The starting design was an 80-residue minibinder that laid two helices against a largely helical target, a coiled coil domain-containing protein from Pseudomonadota.

Target: MNDNTNASSNGNRNEFIDRMKERLDDLDEKIEELKQKGDKLEGEAKKEYENRLHDLREKRREAKRKLDDVQSASEEKWQQFKDEAEHAWNALGNSFNYFKSHFK

Starting design: NEEEEKEKLIELLRDFFTMFLDQLKIEKIIAINEYKEEAEEEGEEENAEEIAEEMSEAYDEYIESVRKIKEKILEILANQ

Predicted starting complex, target first:
Amino acid sequence: MNDNTNASSNGNRNEFIDRMKERLDDLDEKIEELKQKGDKLEGEAKKEYENRLHDLREKRREAKRKLDDVQSASEEKWQQFKDEAEHAWNALGNSFNYFKSHFK
Amino acid sequence: NEEEEKEKLIELLRDFFTMFLDQLKIEKIIAINEYKEEAEEEGEEENAEEIAEEMSEAYDEYIESVRKIKEKILEILANQ
């Protein structure tokens, strides 16, 4: 007789990791958008843009490596981490939508 | 090592917040430049600098709010 309770634990971690990978893919698309928009920058603005874009790409590569290396934590700590992270992302999403509505 | 794994998860979340903050700073640079170029094309340069400063302040306020959320969440997780 099969017991499904342990499968639920692994599903939650895999779902979080998959969402984080999706966020990295979305960031790749955003980076390409920012790259196209930044091509016409000049002077000090272009220099700052290039430095920040370079750093962003490096951080994305490092984050992907760390995400691939994530190993199991206790189910309780994993759930607590997931809940806090998702709470933060929901708050960011709400505030970002409000912020964008201020600019056309 | 349970504490080592906790530290890895916290660092991963910090990296994601840092990437979002860097994205916002890039968007700030681009948005202000695009606005100033549009104002020049429309002959509205007199107001453009004041409005660009207001945009810069709005971006900085939002960026700071995100930074505060980052620090609060990381503090909560570190104390778990």

The binder's first helix ran along the target from Leu41 to Trp78, presenting a mostly nonpolar face edged by salt bridges. Its second helix followed the target from Phe81 to Phe103. All structures here were modelled, and every statement about binding is a prediction from those models, not a measurement. Each design made replacements in the baseline, the best binder so far, and was compared with it.

The first design was M19A. Binder Met19 had lain among target Leu27, Leu56, Lys59, Arg60 and Ala63. The replacement was computed to be unfavorable, and the binder could no longer be placed reliably. Alanine probably left empty a space that the long, flexible methionine had filled.

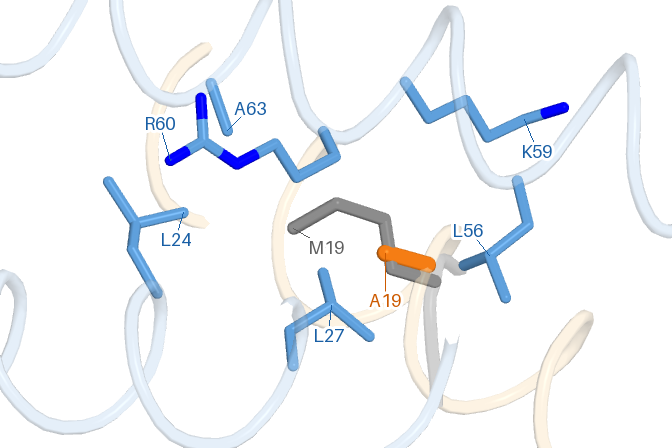
M19A near target Leu27, Leu56 and Ala63, with the old side chain gray, the new one orange and target residues blue. In every panel, a dashed line is a polar contact in that particular model; the discussion ignores those that don't recur across predictions.

L9K and F16A were tried together. Binder Leu9 had touched target Val70, Trp78 and Phe81, while binder Phe16 had met target Met20, Leu24 and Trp89. The modelled interface deteriorated sharply, leaving no dependable binding geometry. Either a charge among nonpolar groups or the loss of a buried ring could have been responsible.

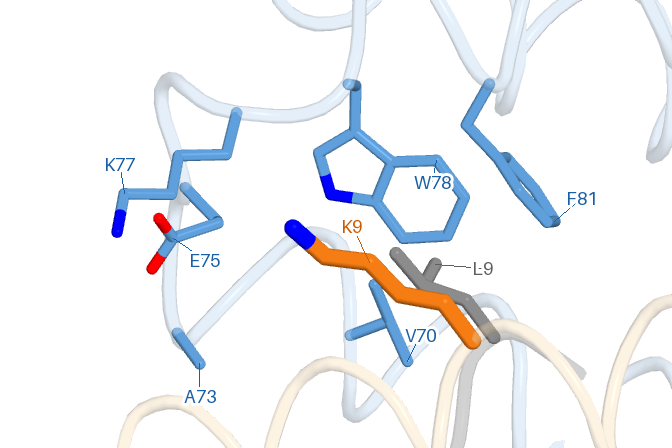
L9K with target Val70, Trp78 and Phe81.

Y59I altered the second helix, where binder Tyr59 had rested against target Phe99 and Phe103. The calculation was indifferent, and the baseline stayed. Isoleucine reached both rings, which suggested that nonpolar bulk was enough here.

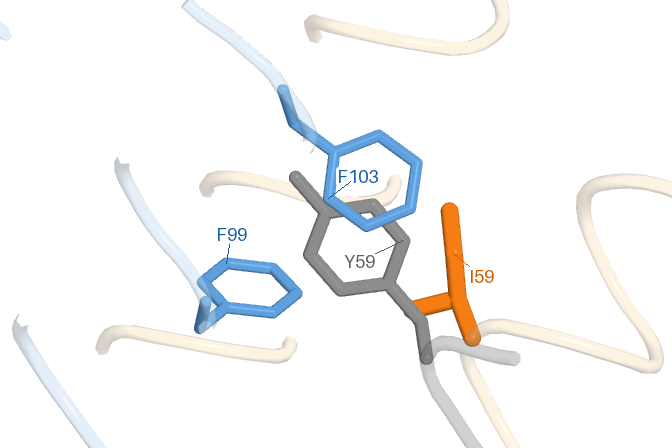
Y59I beside target Phe99 and Phe103.

Y62L replaced a tyrosine that had contacted target Ser95, Phe96 and Phe99, with hydrogen bonds to Ser95 and the Phe96 backbone. The change was computed to be neutral and was not kept. Leucine retained the packing without those bonds, while binder Ser65 picked up a hydrogen bond to target Ser95. The tyrosine hydroxyl appeared dispensable.

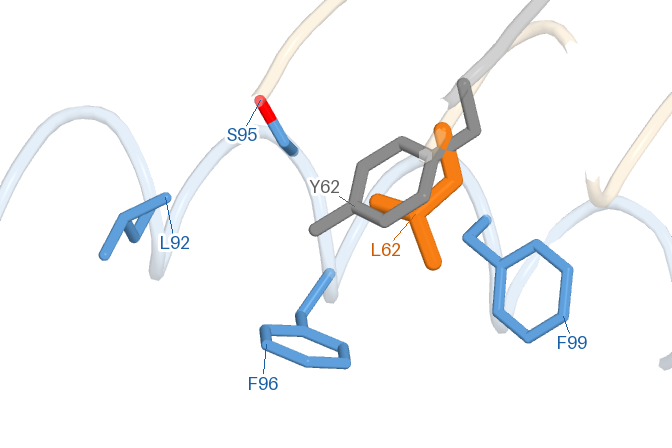
Y62L with target Ser95, Phe96 and Phe99.

The next design combined L12E and Y59F. Binder Leu12 had sat against target Ala63 and Leu67, and binder Tyr59 against target Phe99 and Phe103. The pair was strongly disfavored by the calculation, which found no convincing placement. Since position 59 had tolerated isoleucine, burial of the glutamate's charge was the likelier cause, though it was not tested alone.

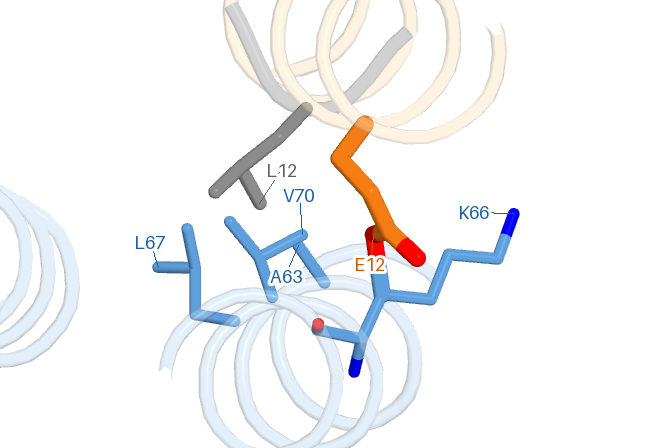
L12E near target Ala63, Lys66, Leu67 and Val70.

F17V was then paired with Y62L. Binder Phe17 had covered target Ala88 and Leu92, and binder Tyr62 had lain along target Ser95, Phe96 and Phe99. The modelled interface deteriorated. Leu62 kept those neighbors, but Val17 made no consistent contact. Because Y62L alone had been neutral, the loss pointed to valine being too short to stand in for the ring.

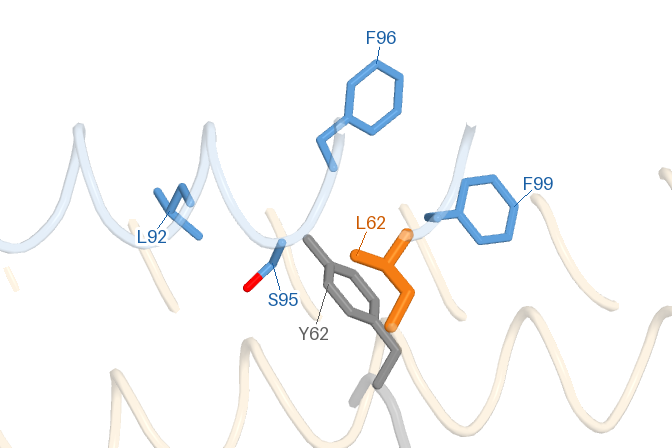
Y62L with target Leu92, Ser95, Phe96 and Phe99.

E2R and E27N removed two acidic groups. Binder Glu2 had only grazed target Ser74 and Lys77, whereas binder Glu27 had formed a salt bridge with target Lys30 and touched Leu34. The design was computed to be unfavorable. Arg2 found no lasting partner, and Asn27 merely brushed target Leu34 and Phe96. The lost salt bridge may have mattered, as may placing arginine near a target lysine.

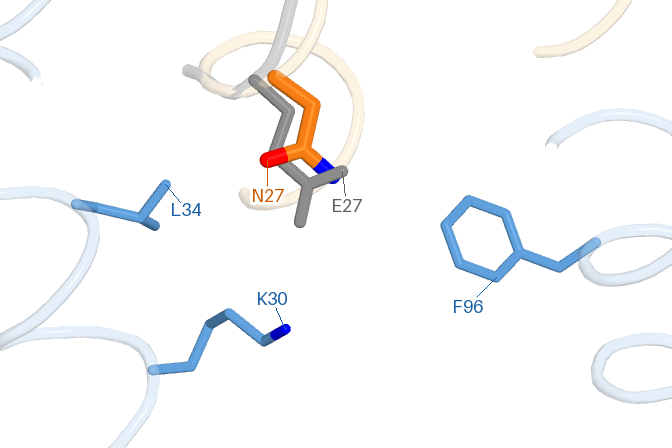
E27N with target Lys30, Leu34 and Phe96.

E37Y changed a binder glutamate that had been in marginal contact with target Lys40. The modelled interface was essentially unchanged, so the baseline stood. The tyrosine did not settle against the target, and the position probably lay too far out to contribute.

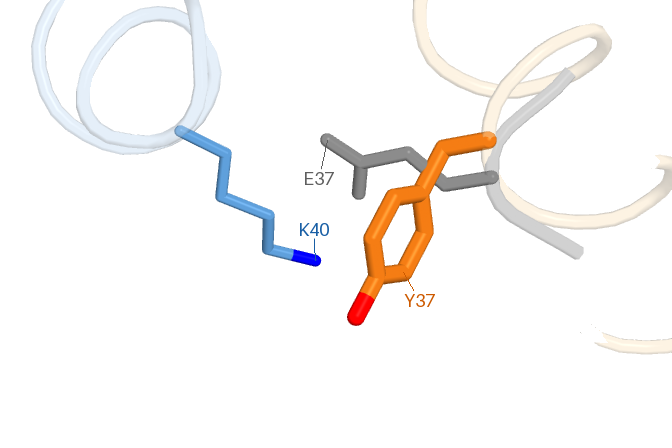
E37Y near target Lys40.

E2Q neutralized binder Glu2, which had skimmed target Ser74 and Lys77. The calculation showed no real preference, and the glutamate stayed. Glutamine made the same faint contacts, implying that this charge contributed little in the starting design.

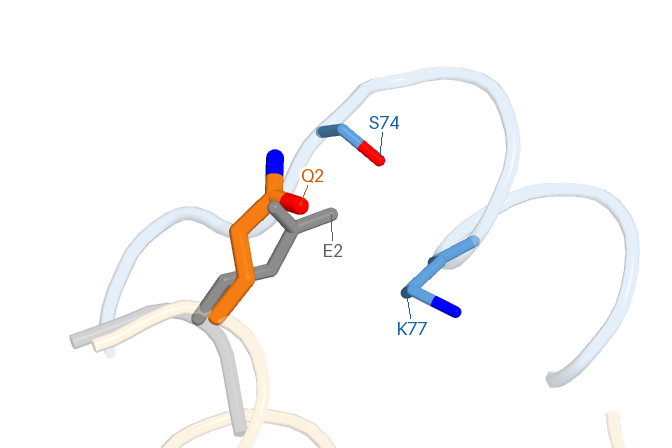
E2Q near target Ser74 and Lys77.

F17W and M55F enlarged two side chains. Binder Phe17 had met target Ala88 and Leu92, and binder Met55 had met target Phe103. The combination was disfavored by the calculation. Both new rings kept those partners, but binder Val66 lost target Leu92, and binder Tyr62 lost its hydrogen bond to target Ser95. Extra bulk at either site may have nudged the second helix away.

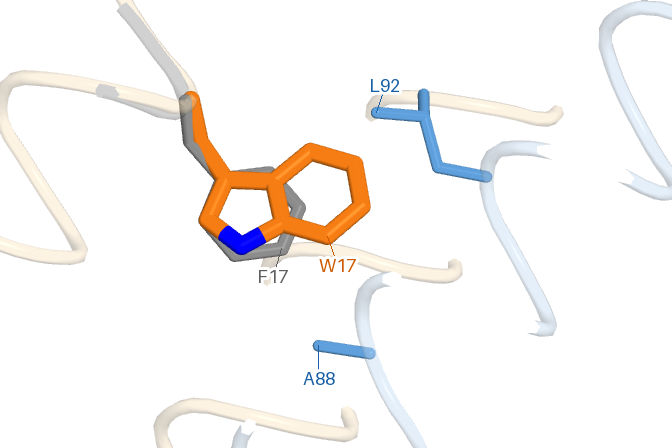
F17W with target Ala88 and Leu92.

F17N put a small amide in place of the ring that had lain over target Ala88 and Leu92. It was computed to be highly unfavorable, and the complex had no well-defined arrangement. Along with the valine result, this suggested that the patch needed a side chain both nonpolar and long enough to reach it.

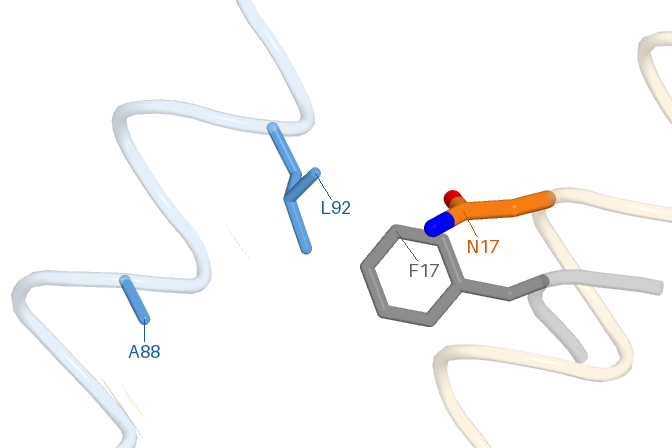
F17N with target Ala88 and Leu92.

T18S and K25R were both conservative. Binder Thr18 had touched target Lys59, and binder Lys25 had lain against the similarly charged target Arg52. Their computed effect was negligible, and neither was retained. Ser18 hydrogen-bonded to target Lys59, while Arg25 preserved both the contact and the likely repulsion, so the local chemistry had changed little.

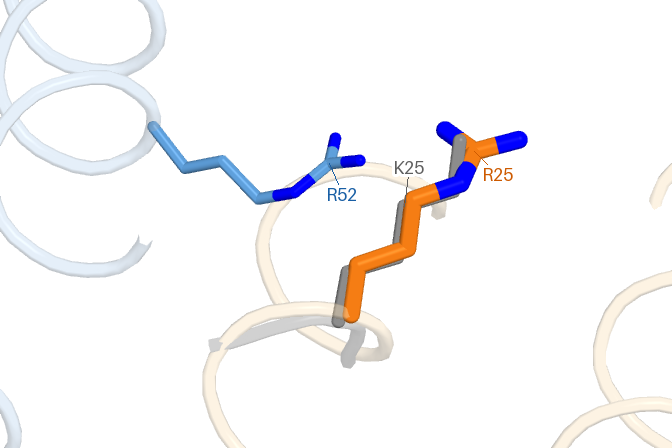
K25R beside target Arg52.

F20Y came with Q80L. Binder Phe20 had contacted target Leu92 and Phe96, and the binder's terminal Gln80 had touched the target's own Gln80. The modelled interface improved, and this design became the baseline. Tyr20 kept only target Leu92, Leu80 had no persistent partner, and binder Ile73 gained target Glu84. Binder Leu24 lost target Phe96, and binder Tyr62 lost its bond to target Ser95. These contacts did not explain the gain, and neither replacement could be credited alone.

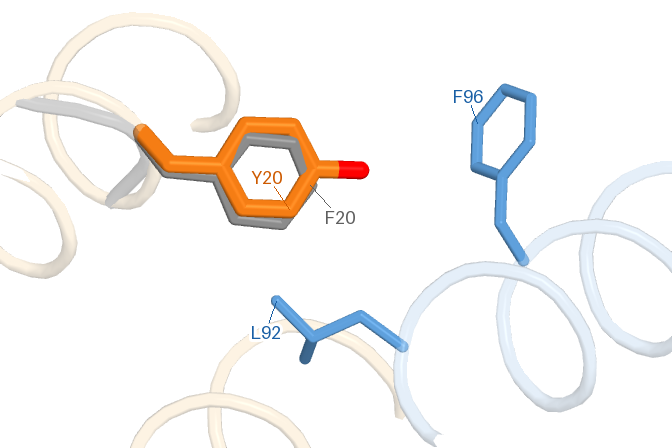
F20Y with target Leu92 and Phe96.

K8I and Y62M were made on that baseline. Binder Lys8 had no regular target contact, and binder Tyr62 had lain against target Ser95, Phe96 and Phe99. The calculation disfavored the pair. Ile8 remained unengaged and Met62 kept the same neighbors, but binder Tyr59 lost target Phe103 and binder Asp15 approached the acidic target Glu62. A flexible methionine may have braced this end less well than tyrosine or leucine, although K8I could not be excluded.

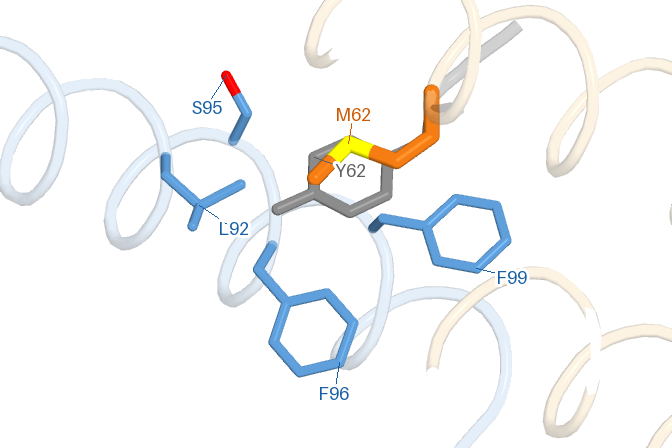
Y62M with target Ser95, Phe96 and Phe99.

D22L exchanged an aspartate, which had formed a salt bridge with target Lys59, for a nonpolar residue. It was computed to be favorable and was carried forward. Leu22 settled against target Asp55 and Leu56, while binder Asp15 took over the salt bridge to target Lys59. Leucine probably extended the nonpolar seam and removed a negative charge near target Asp55, without leaving the lysine unpaired.

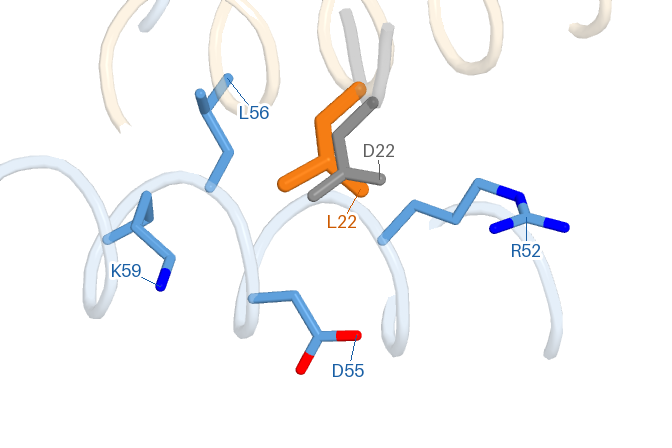
D22L with target Arg52, Asp55, Leu56 and Lys59.

Y20F, a return to the original residue, was combined with I69Q. In the baseline, binder Tyr20 had only brushed target Leu92, and binder Ile69 had contacted target Ala91 and Leu92. The design was favored by the calculation and became the new baseline. Phe20 again engaged target Leu92 and Phe96, whereas Gln69 scarcely reached Leu92. Farther off, binder Glu2 and Glu5 formed salt bridges with target Lys77, and Glu5 hydrogen-bonded to target Trp78. Restored ring packing was a plausible reason, but was not separated from I69Q.

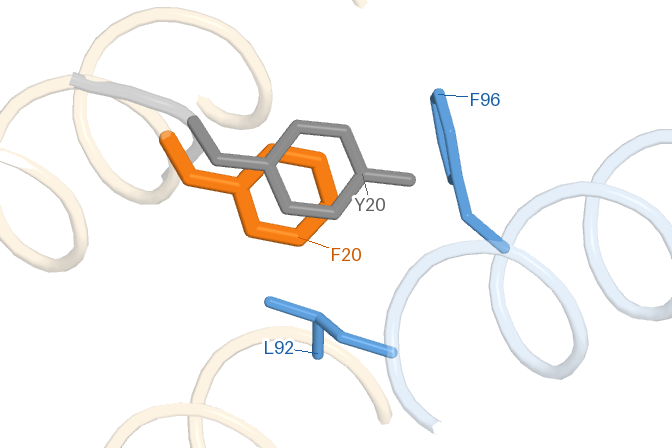
Y20F with target Leu92 and Phe96.

L12Q was tested with E34K. Binder Leu12 had nestled among target Met20, Ala63, Lys66 and Leu67, while binder Glu34 had lightly touched target Lys37. The modelled interface deteriorated severely, and no trustworthy pose emerged. As with glutamate earlier, a polar group at position 12 probably suited that pocket poorly. Lys34 might also have repelled target Lys37.

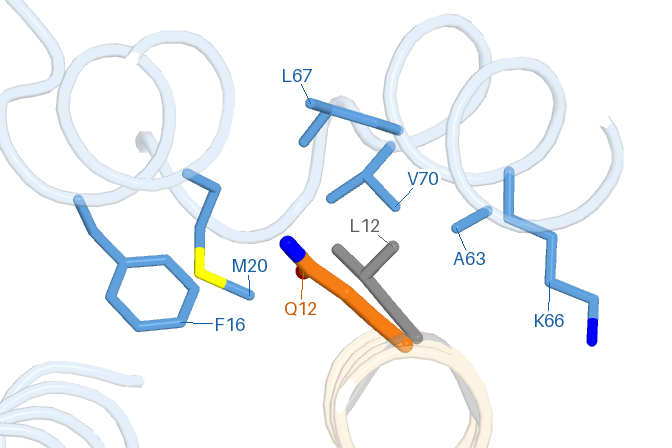
L12Q laid onto the earlier design's pose, with target Met20, Ala63, Lys66 and Leu67.

L22E and L80F replaced two leucines. Binder Leu22 had rested on target Asp55 and Leu56, and binder Leu80 had by then come to touch target Gln80 and Phe81. The pair was computed to be unfavorable. Glu22 traded its packing for a salt bridge with target Arg52, Phe80 added target Glu84, and binder Glu5 lost its links to target Lys77 and Trp78. The result fitted a preference for leucine over an acid at position 22, although L80F may have contributed.

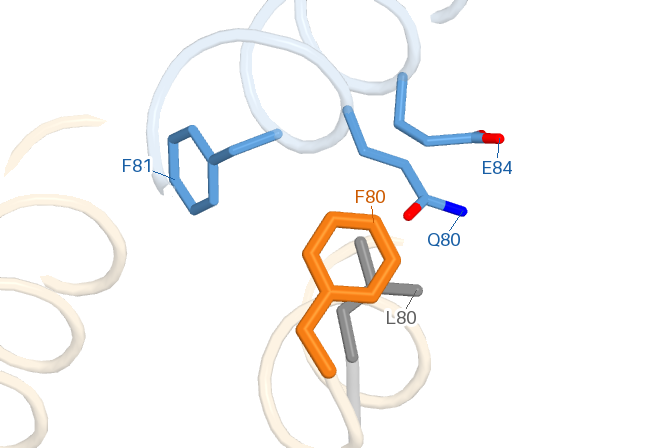
L80F with target Gln80, Phe81 and Glu84.

The best design overall was the baseline reached with Y20F and I69Q. It differed from the start by D22L, I69Q and Q80L. Its interface was modelled with confidence and was computed to be far more favorable than the starting one.

Final design: NEEEEKEKLIELLRDFFTMFLLQLKIEKIIAINEYKEEAEEEGEEENAEEIAEEMSEAYDEYIESVRKQKEKILEILANL

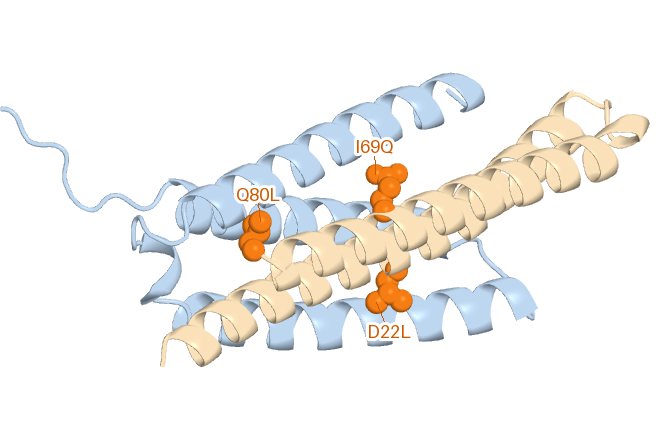
The final complex, with the target pale blue, the binder pale orange and side chains that differ from the start as orange spheres.

The predictions favored a continuous nonpolar face on the binder's first helix. Single replacements gave the clearest support to Phe17 over target Leu92, Met19 reaching toward target Leu27 and Leu56, and Leu22 against target Asp55 and Leu56. Paired replacements suggested keeping Leu9 by target Trp78 and Phe81, Leu12 by target Ala63 and Leu67, Phe16 by target Met20 and Trp89, and Phe20 by target Leu92 and Phe96. On the second helix, the target's Phe96, Phe99 and Phe103 patch accepted tyrosine or isoleucine at binder position 59, and tyrosine or leucine at 62.

Acidic binder residues at the rim paired with target Lys59, Lys66 and Lys77, while isolated changes at binder positions 2 and 37 made little difference. The predictions argued against shrinking the central side chains, putting polar or charged groups into the nonpolar face, and giving up packing for a salt bridge at position 22. Added bulk was no dependable remedy either, since the design with larger rings at 17 and 55 was disfavored.